The target is a bacterial response regulator receiver.

Target sequence: MDLDSTRERRLLIVDDEAGLRRSFVRLAQARARRKEMGIVVTEASDGQEGLEILKSVISGARERFDLVLTDNNMPALDGSDMLRRVAALSEDGLRGVANHTVIATGMISGVNQSTLPSGVEEVVEKPVDKAVFDRMLDDYLFA

Starting minibinder sequence: MGLRARVELVERGQTRELAEVLSDEETAEEFLRELEEAIDEAPEEDEDDERLLYMLYVAWYVGQQIVEELRRRRRRRQ

The two are predicted to dock like this:
């Protein structure tokens, strides 16, 4: 048994659409159950709330996440800008707050990928295909 | 038409038919609220439950697109 498989996995989901956010939480929990792994899911309803949560990781008030899954197009602060701000504040960039980071967007062309900070594993288009979603969880959260 | 039948339209790729059923903002927004309740209440015990949760996710996303289109049409009329 891999020793890491017994610890709770930590997921941050940032999305301003409550139904999408809740469905991601439920899908992650269902997958964790099938893998017999523990999960702690933290939710943020916009980029500003996500930024505050990730700043608390930087300050040491909260443990790092295994995976940050964020929308891009959100009111006030989009996901890519949230991540750029985190990367600028953290000495280790995005790795200071998470092992892996993924952007899920309704419009992939609206994300300027050349300006994303190091640590963004991929940008995926919504609705996320089930096989892609399962692979992302398996590879980035439950591996 | 009940919630399950509407979700089945999404499952079959019949999003145009769903948009016809969700013909005004109030109806479309109620669909989203019904989906949110279903997402919160869905079981998560087995693979069939995961598939249901996934279909509720897709249905919510499609429904939101329909809501946005209806809102855009209303703004053009004003």
């Amino acid at each position: 048994m891999d020793l890491d498989s017994t610890r709770e996995r930590r997921l941050l989901i940032v999305d301003d659409e409550a139904g999408l956010r809740r469905s991601f939480v439920r899908l992650a929990q269902a997958r964790a159950r099938r893998k017999e792994m523990g999960i702690v899911v933290t939710e943020a309803s916009d980029g500003q709330e996500g930024l505050e949560i990730l700043k608390s990781v930087i300050s040491g008030a909260r443990e790092r996440f295994d995976l940050v899954l964020t929308d891009n197009n959100m009111p006030a602060l989009d996901g890519s800008d949230m991540l750029r701000r985190v990367a600028a504040l953290s000495e280790d960039g995005l790795r200071g707050v998470a092992n892996h980071t993924v952007i899920a967007t309704g419009m992939i062309s609206g994300v300027n990928q050349s300006t994303l900070p190091s640590g963004v594993e991929e940008v995926v288009e919504k609705p996320v295909d089930k096989a892609v979603f399962d692979r992302m969880l398996d590879d980035y959260l439950f591996a | 038409m009940g919630l399950r039948a509407r979700v089945e339209l999404v499952e079959r790729g019949q999003t145009r038919e769903l948009a016809e059923v969700l013909s005004d903002e109030e109806t479309a927004e109620e669909f989203l609220r019904e989906l949110e309740e279903a997402i919160d209440e869905a079981p998560e015990e087995d693979e069939d439950d995961e598939r249901l949760l996934y279909m509720l996710y897709v249905a919510w996303y499609v429904g939101q697109q329909i809501v946005e289109e209806l809102r855009r049409r209303r703004r053009r009329r004003q």

Every structure and binding outcome here is computed, not measured.

## Mutant 1

The binder takes four mutations: Ile39 to Leu, Glu50 to His, Tyr57 to Asp and Tyr61 to Trp. On the target, Ile39 touches Arg22 and Ser23, Glu50 pairs with Arg31 and Arg34, and both tyrosines cover Leu20 and Pro127.

The mutant is predicted to bind worse than the start. It docks differently: Leu39 and His50 disengage, Asp57 pairs with target Arg26, and Trp61 takes over much of Tyr57's patch. That largely nonpolar surface probably suits a carboxylate poorly.

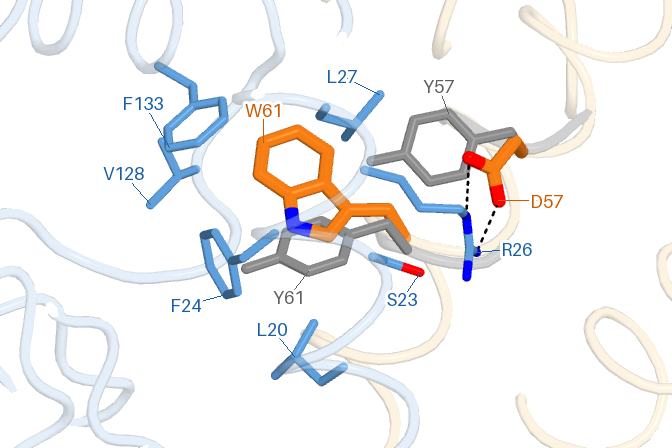
Tyr61 to Trp and Tyr57 to Asp (old side chains gray, new orange) near target Leu20, Phe24 and Arg26 (blue), with the old binder laid onto the new pose. Throughout, dashed lines are the polar contacts of just the one model drawn; the text goes by what most predictions agree on, which may be fewer bonds.

## Mutant 2

Glu36 to Ile alters a helix 3 residue touching target Gly19; Glu44 to Gln alters a loop residue paired with target Arg26.

Both together are predicted to be tolerated, without gain, and are not kept. Ile36 only grazes the target, while Gln44 hydrogen-bonds to Arg26 and Gln29, perhaps offsetting the lost salt bridge.

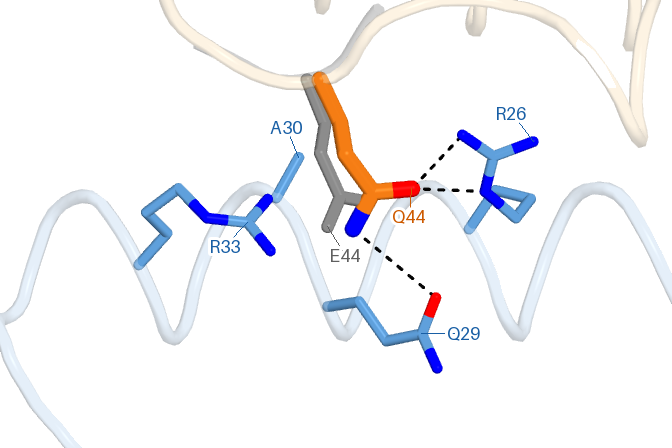
Glu44 to Gln, with target Arg26, Gln29 and Arg33.

## Mutant 3

Leu53 to Tyr and Tyr57 to Phe both fall in helix 4. Leu53 rests against target Arg26 and Leu27, and Tyr57 hydrogen-bonds to the target's Val128 backbone.

Predicted binding is much worse, and no reliable docking emerges. Phenylalanine lacks tyrosine's hydrogen-bonding hydroxyl, and Tyr53 may be too bulky; either could be responsible.

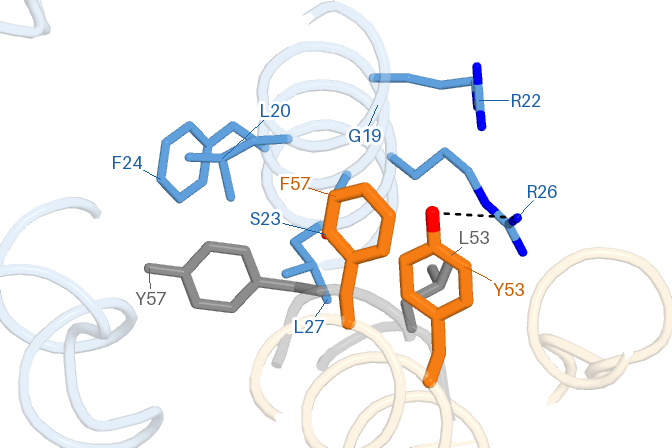
Tyr57 to Phe and Leu53 to Tyr, with target Leu20, Arg26 and Leu27.

## Mutant 4

Ile39 to Asp and Leu53 to Val replace nonpolar residues lying along the target helix from Arg22 to Leu27.

The pair is predicted to be very damaging. Asp39 forms salt bridges with Arg22 and Arg26, and Val53 keeps leucine's partners, but binder Asp40 and Ala42 lose backbone hydrogen bonds to Arg26. New charge pairs apparently cannot replace the original fit.

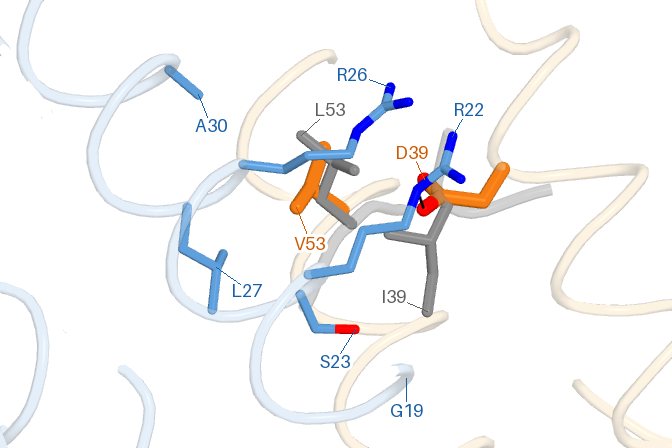
Ile39 to Asp and Leu53 to Val, with target Arg22, Arg26 and Leu27.

## Mutant 5

Glu36 to Leu and Glu68 to Arg replace two acids, the first touching target Gly19, the second near the like-charged target Glu17.

This mutant is predicted to bind better and becomes the best design so far. Leu36 nestles against target Ala18 and Arg22, and Arg68 pairs with Glu17. Added nonpolar contact and relief of repulsion may both contribute.

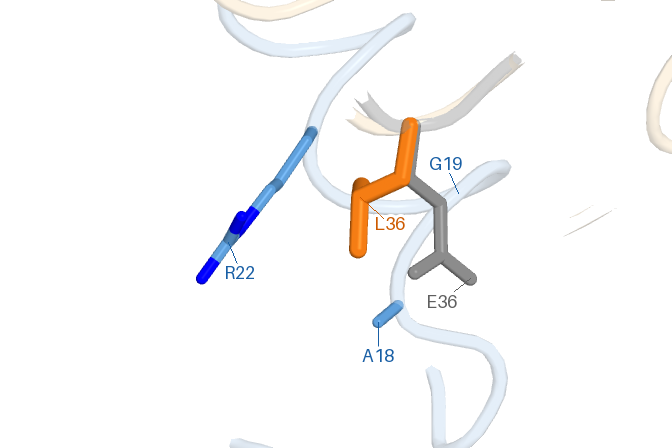
Glu36 to Leu, with target Ala18, Gly19 and Arg22.

## Mutant 6

The mutations are Glu44 to Leu, Tyr57 to Met, Trp60 to Asp and Gln64 to Tyr. On the target, Glu44 pairs with Arg26, Tyr57 bonds to Val128, Trp60 covers Gly19 and Leu20, and Gln64 touches Glu17.

The result is predicted to bind much worse. Met57 lacks the Val128 bond, Tyr64 disengages, and Asp60 sits near Glu17, which loses its bridge to binder Arg68. Lost aromatic packing and charge repulsion are likely causes.

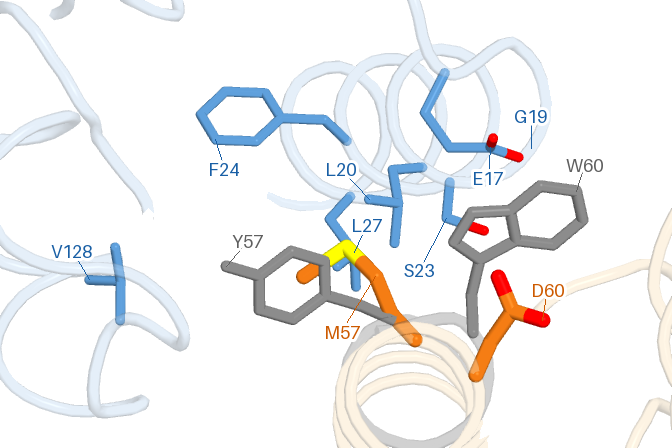
Tyr57 to Met and Trp60 to Asp, with target Glu17, Leu20 and Val128.

## Mutant 7

Here Leu36 to Val joins Glu44 to Asp, Glu47 to His and Tyr61 to Glu. The old residues' target partners include Arg22, Arg26, Arg34 and Lys126, respectively.

The set is predicted to be very damaging. Asp44 keeps its salt bridge, but Val36 and His47 hardly reach the target, and Glu61 loses Lys126. Thinner packing at several sites probably adds up.

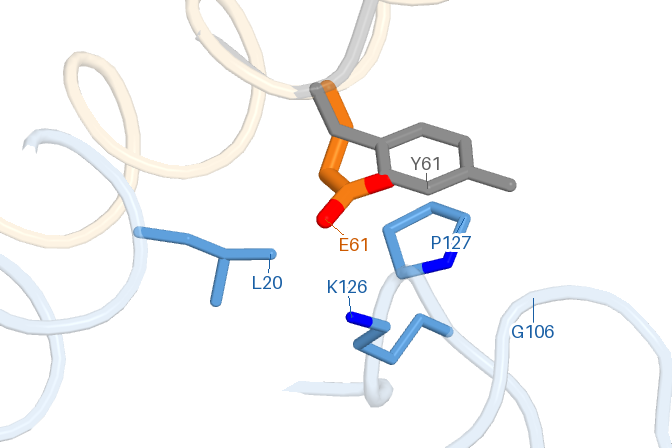
Tyr61 to Glu, with target Leu20, Lys126 and Pro127.

## Mutant 8

Asp40 to Glu, Pro43 to Thr, Glu45 to Arg and Glu47 to Leu cluster around the binder's loop. Asp40 holds target Arg22 and Arg26, Glu47 touches target Arg34, and the other two make only glancing contact.

Binding is predicted to be much worse. Thr43 hydrogen-bonds to Arg26, but the other new residues make no lasting contact. A less acidic loop may suit this arginine-rich surface poorly.

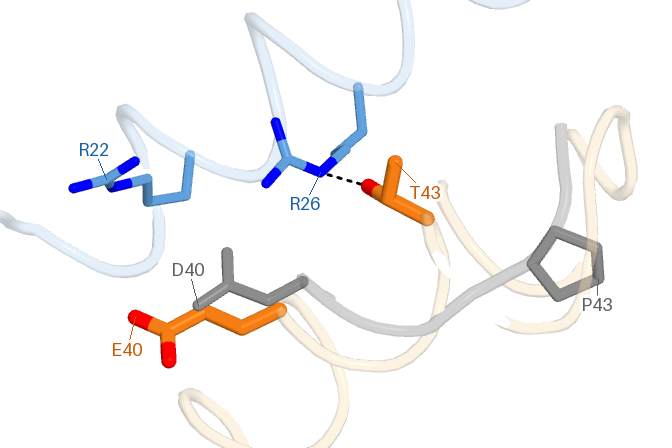
Asp40 to Glu and Pro43 to Thr, with target Arg22 and Arg26.

## Mutant 9

This mutant combines Glu44 to Asp, Glu50 to Met, Tyr54 to Asp and Arg68 to Tyr. The three charged originals form salt bridges with the target, and Tyr54 hydrogen-bonds to its backbone at Val128 and Lys130.

It is predicted to bind much worse, with a placement too uncertain to interpret. Removing Tyr54's ring and several charge pairs plausibly leaves too few anchors.

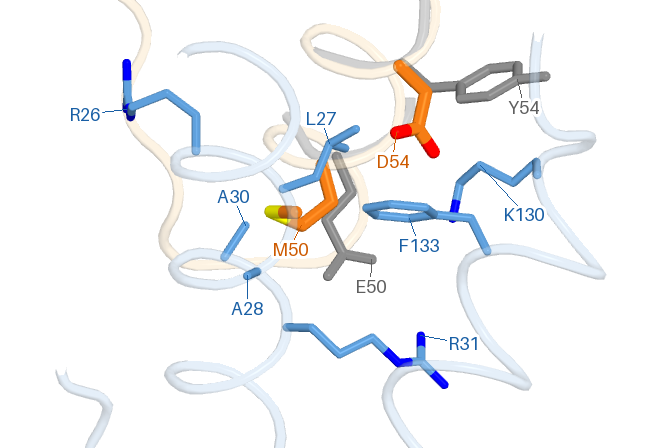
Glu50 to Met and Tyr54 to Asp, laid onto the earlier pose, with target Leu27, Arg31 and Lys130.

## Mutant 10

Asp40 to Glu and Glu45 to Asp accompany Trp60 to Tyr and Tyr61 to Trp. On the target, Asp40 pairs with Arg22, Glu45 brushes Arg33, and both rings touch Leu20.

The combination is predicted to be advantageous and becomes the best design so far. Glu40 keeps the bridge and adds packing against Arg22, Tyr60 hydrogen-bonds to target Glu17, and Trp61 also reaches target Gly106. These gains seem to outweigh binder Arg68's lost bridge to Glu17, though none is tested alone.

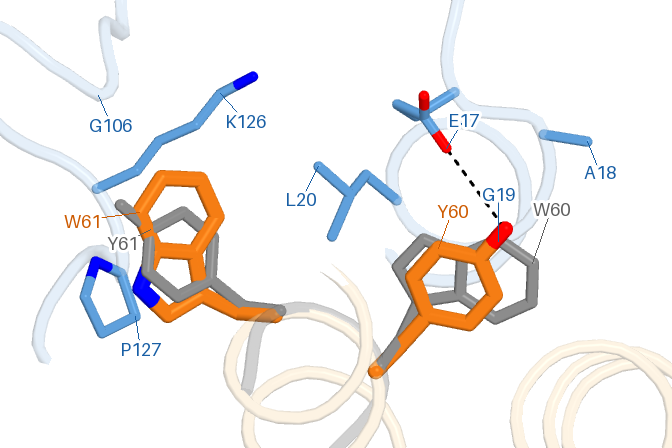
Tyr61 to Trp and Trp60 to Tyr, with target Glu17, Leu20 and Gly106.

## Mutant 11

The mutations are Glu41 to Gln, Pro43 to Ser, Glu47 to Gln and Tyr57 to Val. On the target, the first two originals skim Arg26, Glu47 touches Arg34, and Tyr57 lies among Leu20, Ser23, Phe24 and Pro127.

Predicted binding falls sharply. Val57 scarcely reaches that patch and loses the bond to target Val128, while Gln47 disengages. Valine is probably too short to replace the ring.

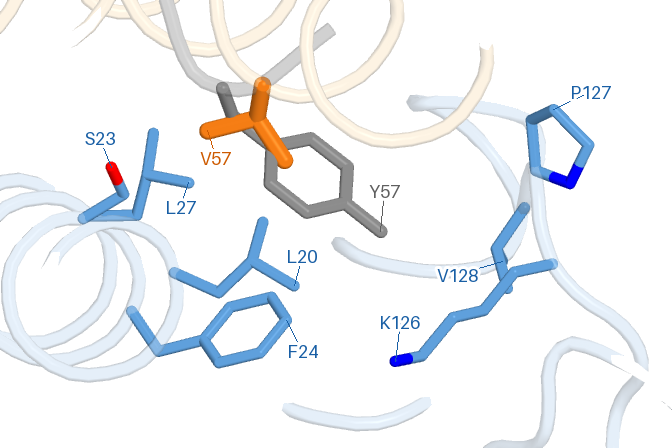
Tyr57 to Val, with target Leu20, Phe24 and Val128.

## Mutant 12

Glu40 to Leu comes with Pro43 to Met, Leu53 to Tyr and Trp61 to Phe. On the target, Glu40 pairs with Arg22, Pro43 brushes Arg26, Leu53 touches Leu27, and Trp61 spans Leu20, Gly106, Lys126 and Pro127.

This mutant is predicted to bind much worse. The binder shifts, Leu40 and Met43 make no lasting contact, and Phe61 retains only Lys126 and Pro127. The lost salt bridge and extra bulk at 53 may unseat it.

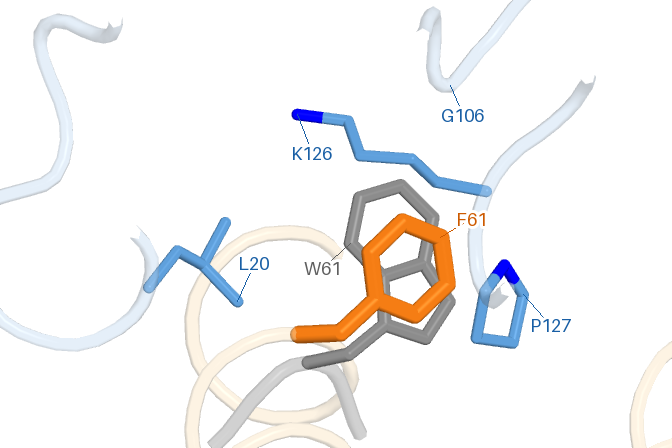
Trp61 to Phe, with target Leu20, Lys126 and Pro127.

## Mutant 13

Glu44 to Ile replaces an acid now paired with target Arg26 and Arg33; Val58 to Leu enlarges a residue without stable target contact.

The mutations are predicted to be tolerated, but bring no gain and are not kept. Ile44 lies against target Gln29, Ala30 and Arg33, and Leu58 reaches target Pro127. New packing may balance the lost charge pairs.

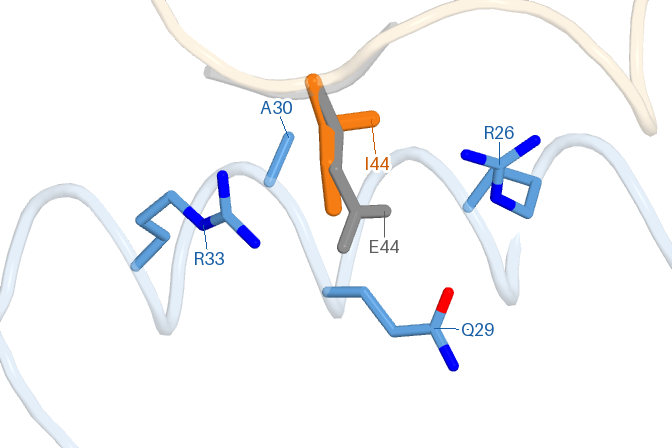
Glu44 to Ile, with target Gln29, Ala30 and Arg33.

## Mutant 14

Ile39 to Leu reshapes a side chain touching target Gly19, Arg22 and Ser23; Leu53 to Ala trims one touching target Arg26 and Leu27.

The mutant is predicted to bind worse. Both new residues still meet the target, but binder Glu40 and Glu44 lose bonds to Arg26. Side-chain shape here may help position the neighboring polar groups.

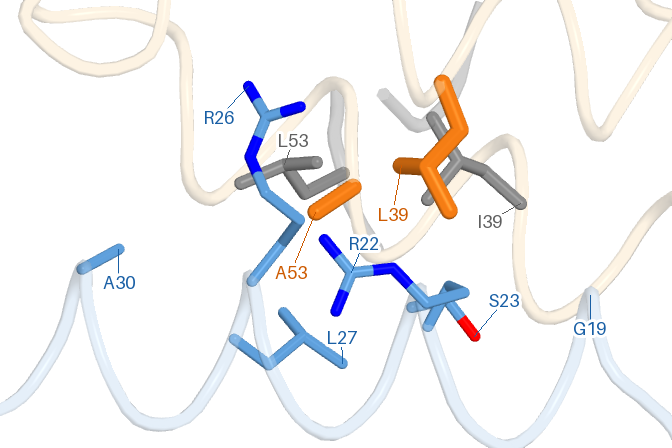
Ile39 to Leu and Leu53 to Ala, with target Arg22, Arg26 and Leu27.

## Mutant 15

Arg4 to Glu, in helix 1, and Asp49 to Glu, in helix 4, change residues with no consistent target contact.

They are predicted to be very damaging together. Glu49 gains a salt bridge to target Arg33, yet binder Leu36 and Ile39 lose packing against target Arg22. The mutated residues' own contacts do not explain the drop.

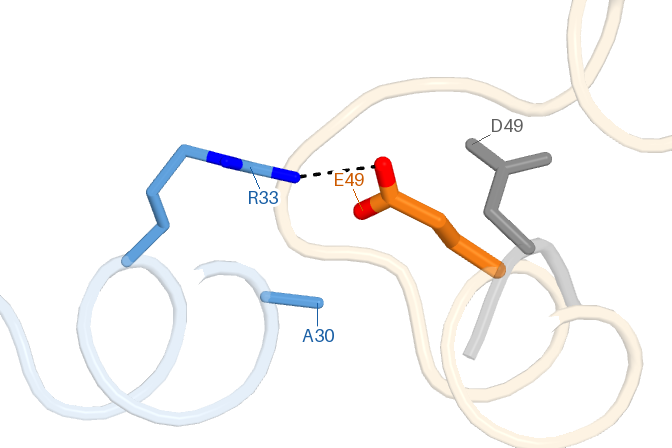
Asp49 to Glu, with target Ala30 and Arg33.

## Mutant 16

Ala42 to Trp, Pro43 to Gln and Glu44 to His alter the loop facing target Arg26 and Arg33, while Trp61 to Leu replaces the ring reaching target Gly106.

Much weaker binding is predicted. Trp42 leans on Arg26, but His44 disengages, Leu61 misses Gly106, and binder Tyr60 loses its bond to target Glu17. Both the altered loop and the missing ring could matter.

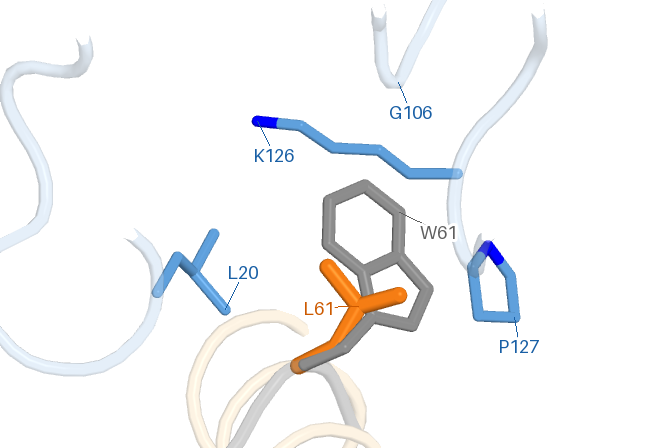
Trp61 to Leu, with target Leu20, Gly106 and Pro127.

## Mutant 17

Val21 to Glu accompanies three reversions: Asp45 to Glu, Trp61 to Tyr and Arg68 to Glu. Only Trp61 has firm target contacts, at Leu20, Gly106, Lys126 and Pro127.

Predicted binding is about the same, so the mutations are not kept. Tyr61 retains all those partners except Gly106, and the others remain peripheral. This suggests that either ring serves at 61 and that Arg68 is dispensable in this background.

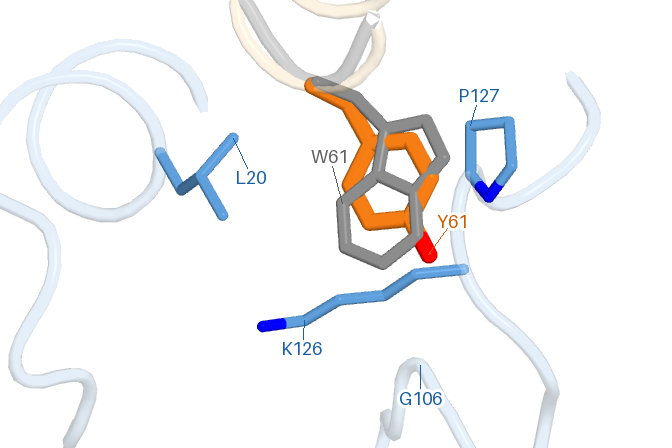
Trp61 to Tyr, with target Leu20, Lys126 and Pro127.

## What the target wants

The best design overall is mutant 10, predicted to bind better than the start. It carries Glu36 to Leu, Asp40 to Glu, Glu45 to Asp, Trp60 to Tyr, Tyr61 to Trp and Glu68 to Arg.

Final sequence: MGLRARVELVERGQTRELAEVLSDEETAEEFLRELLEAIEEAPEDDEDDERLLYMLYVAYWVGQQIVRELRRRRRRRQ

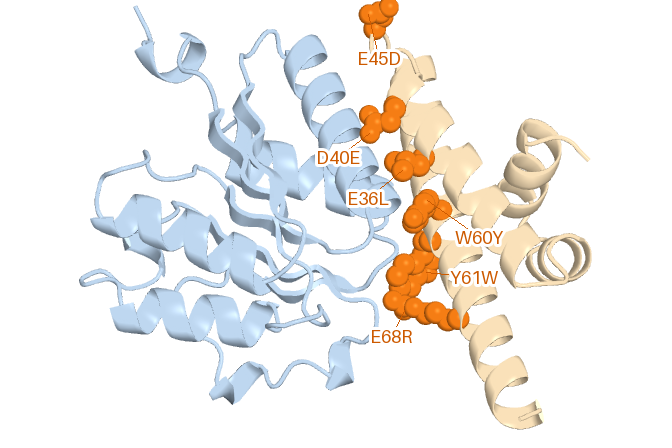
The final complex, with the target pale blue, the binder pale orange and side chains that differ from the start as orange spheres.

The predictions favor an aromatic face on binder helix 4, over the target surface around Leu20, Leu27 and Pro127. Tyr54 and Tyr57 combine packing with hydrogen bonds to the target's backbone, Tyr60 and polar Gln64 bond to its Glu17, and position 61 takes Trp or Tyr.

Along the target's arginine-rich helix, they favor nonpolar Leu36, Ile39 and Leu53 on the binder, with acids at 40 and 50 to meet target Arg22, Arg31 and Arg34. Binder position 44 is more forgiving, accepting Gln or Ile.

They disfavor replacing Tyr57, reshaping 39 and 53, and placing acids at 39, 54, 57, 60 or 61, although these lessons all come from combined mutations. A new salt bridge that comes at the cost of the existing fit is not predicted to help.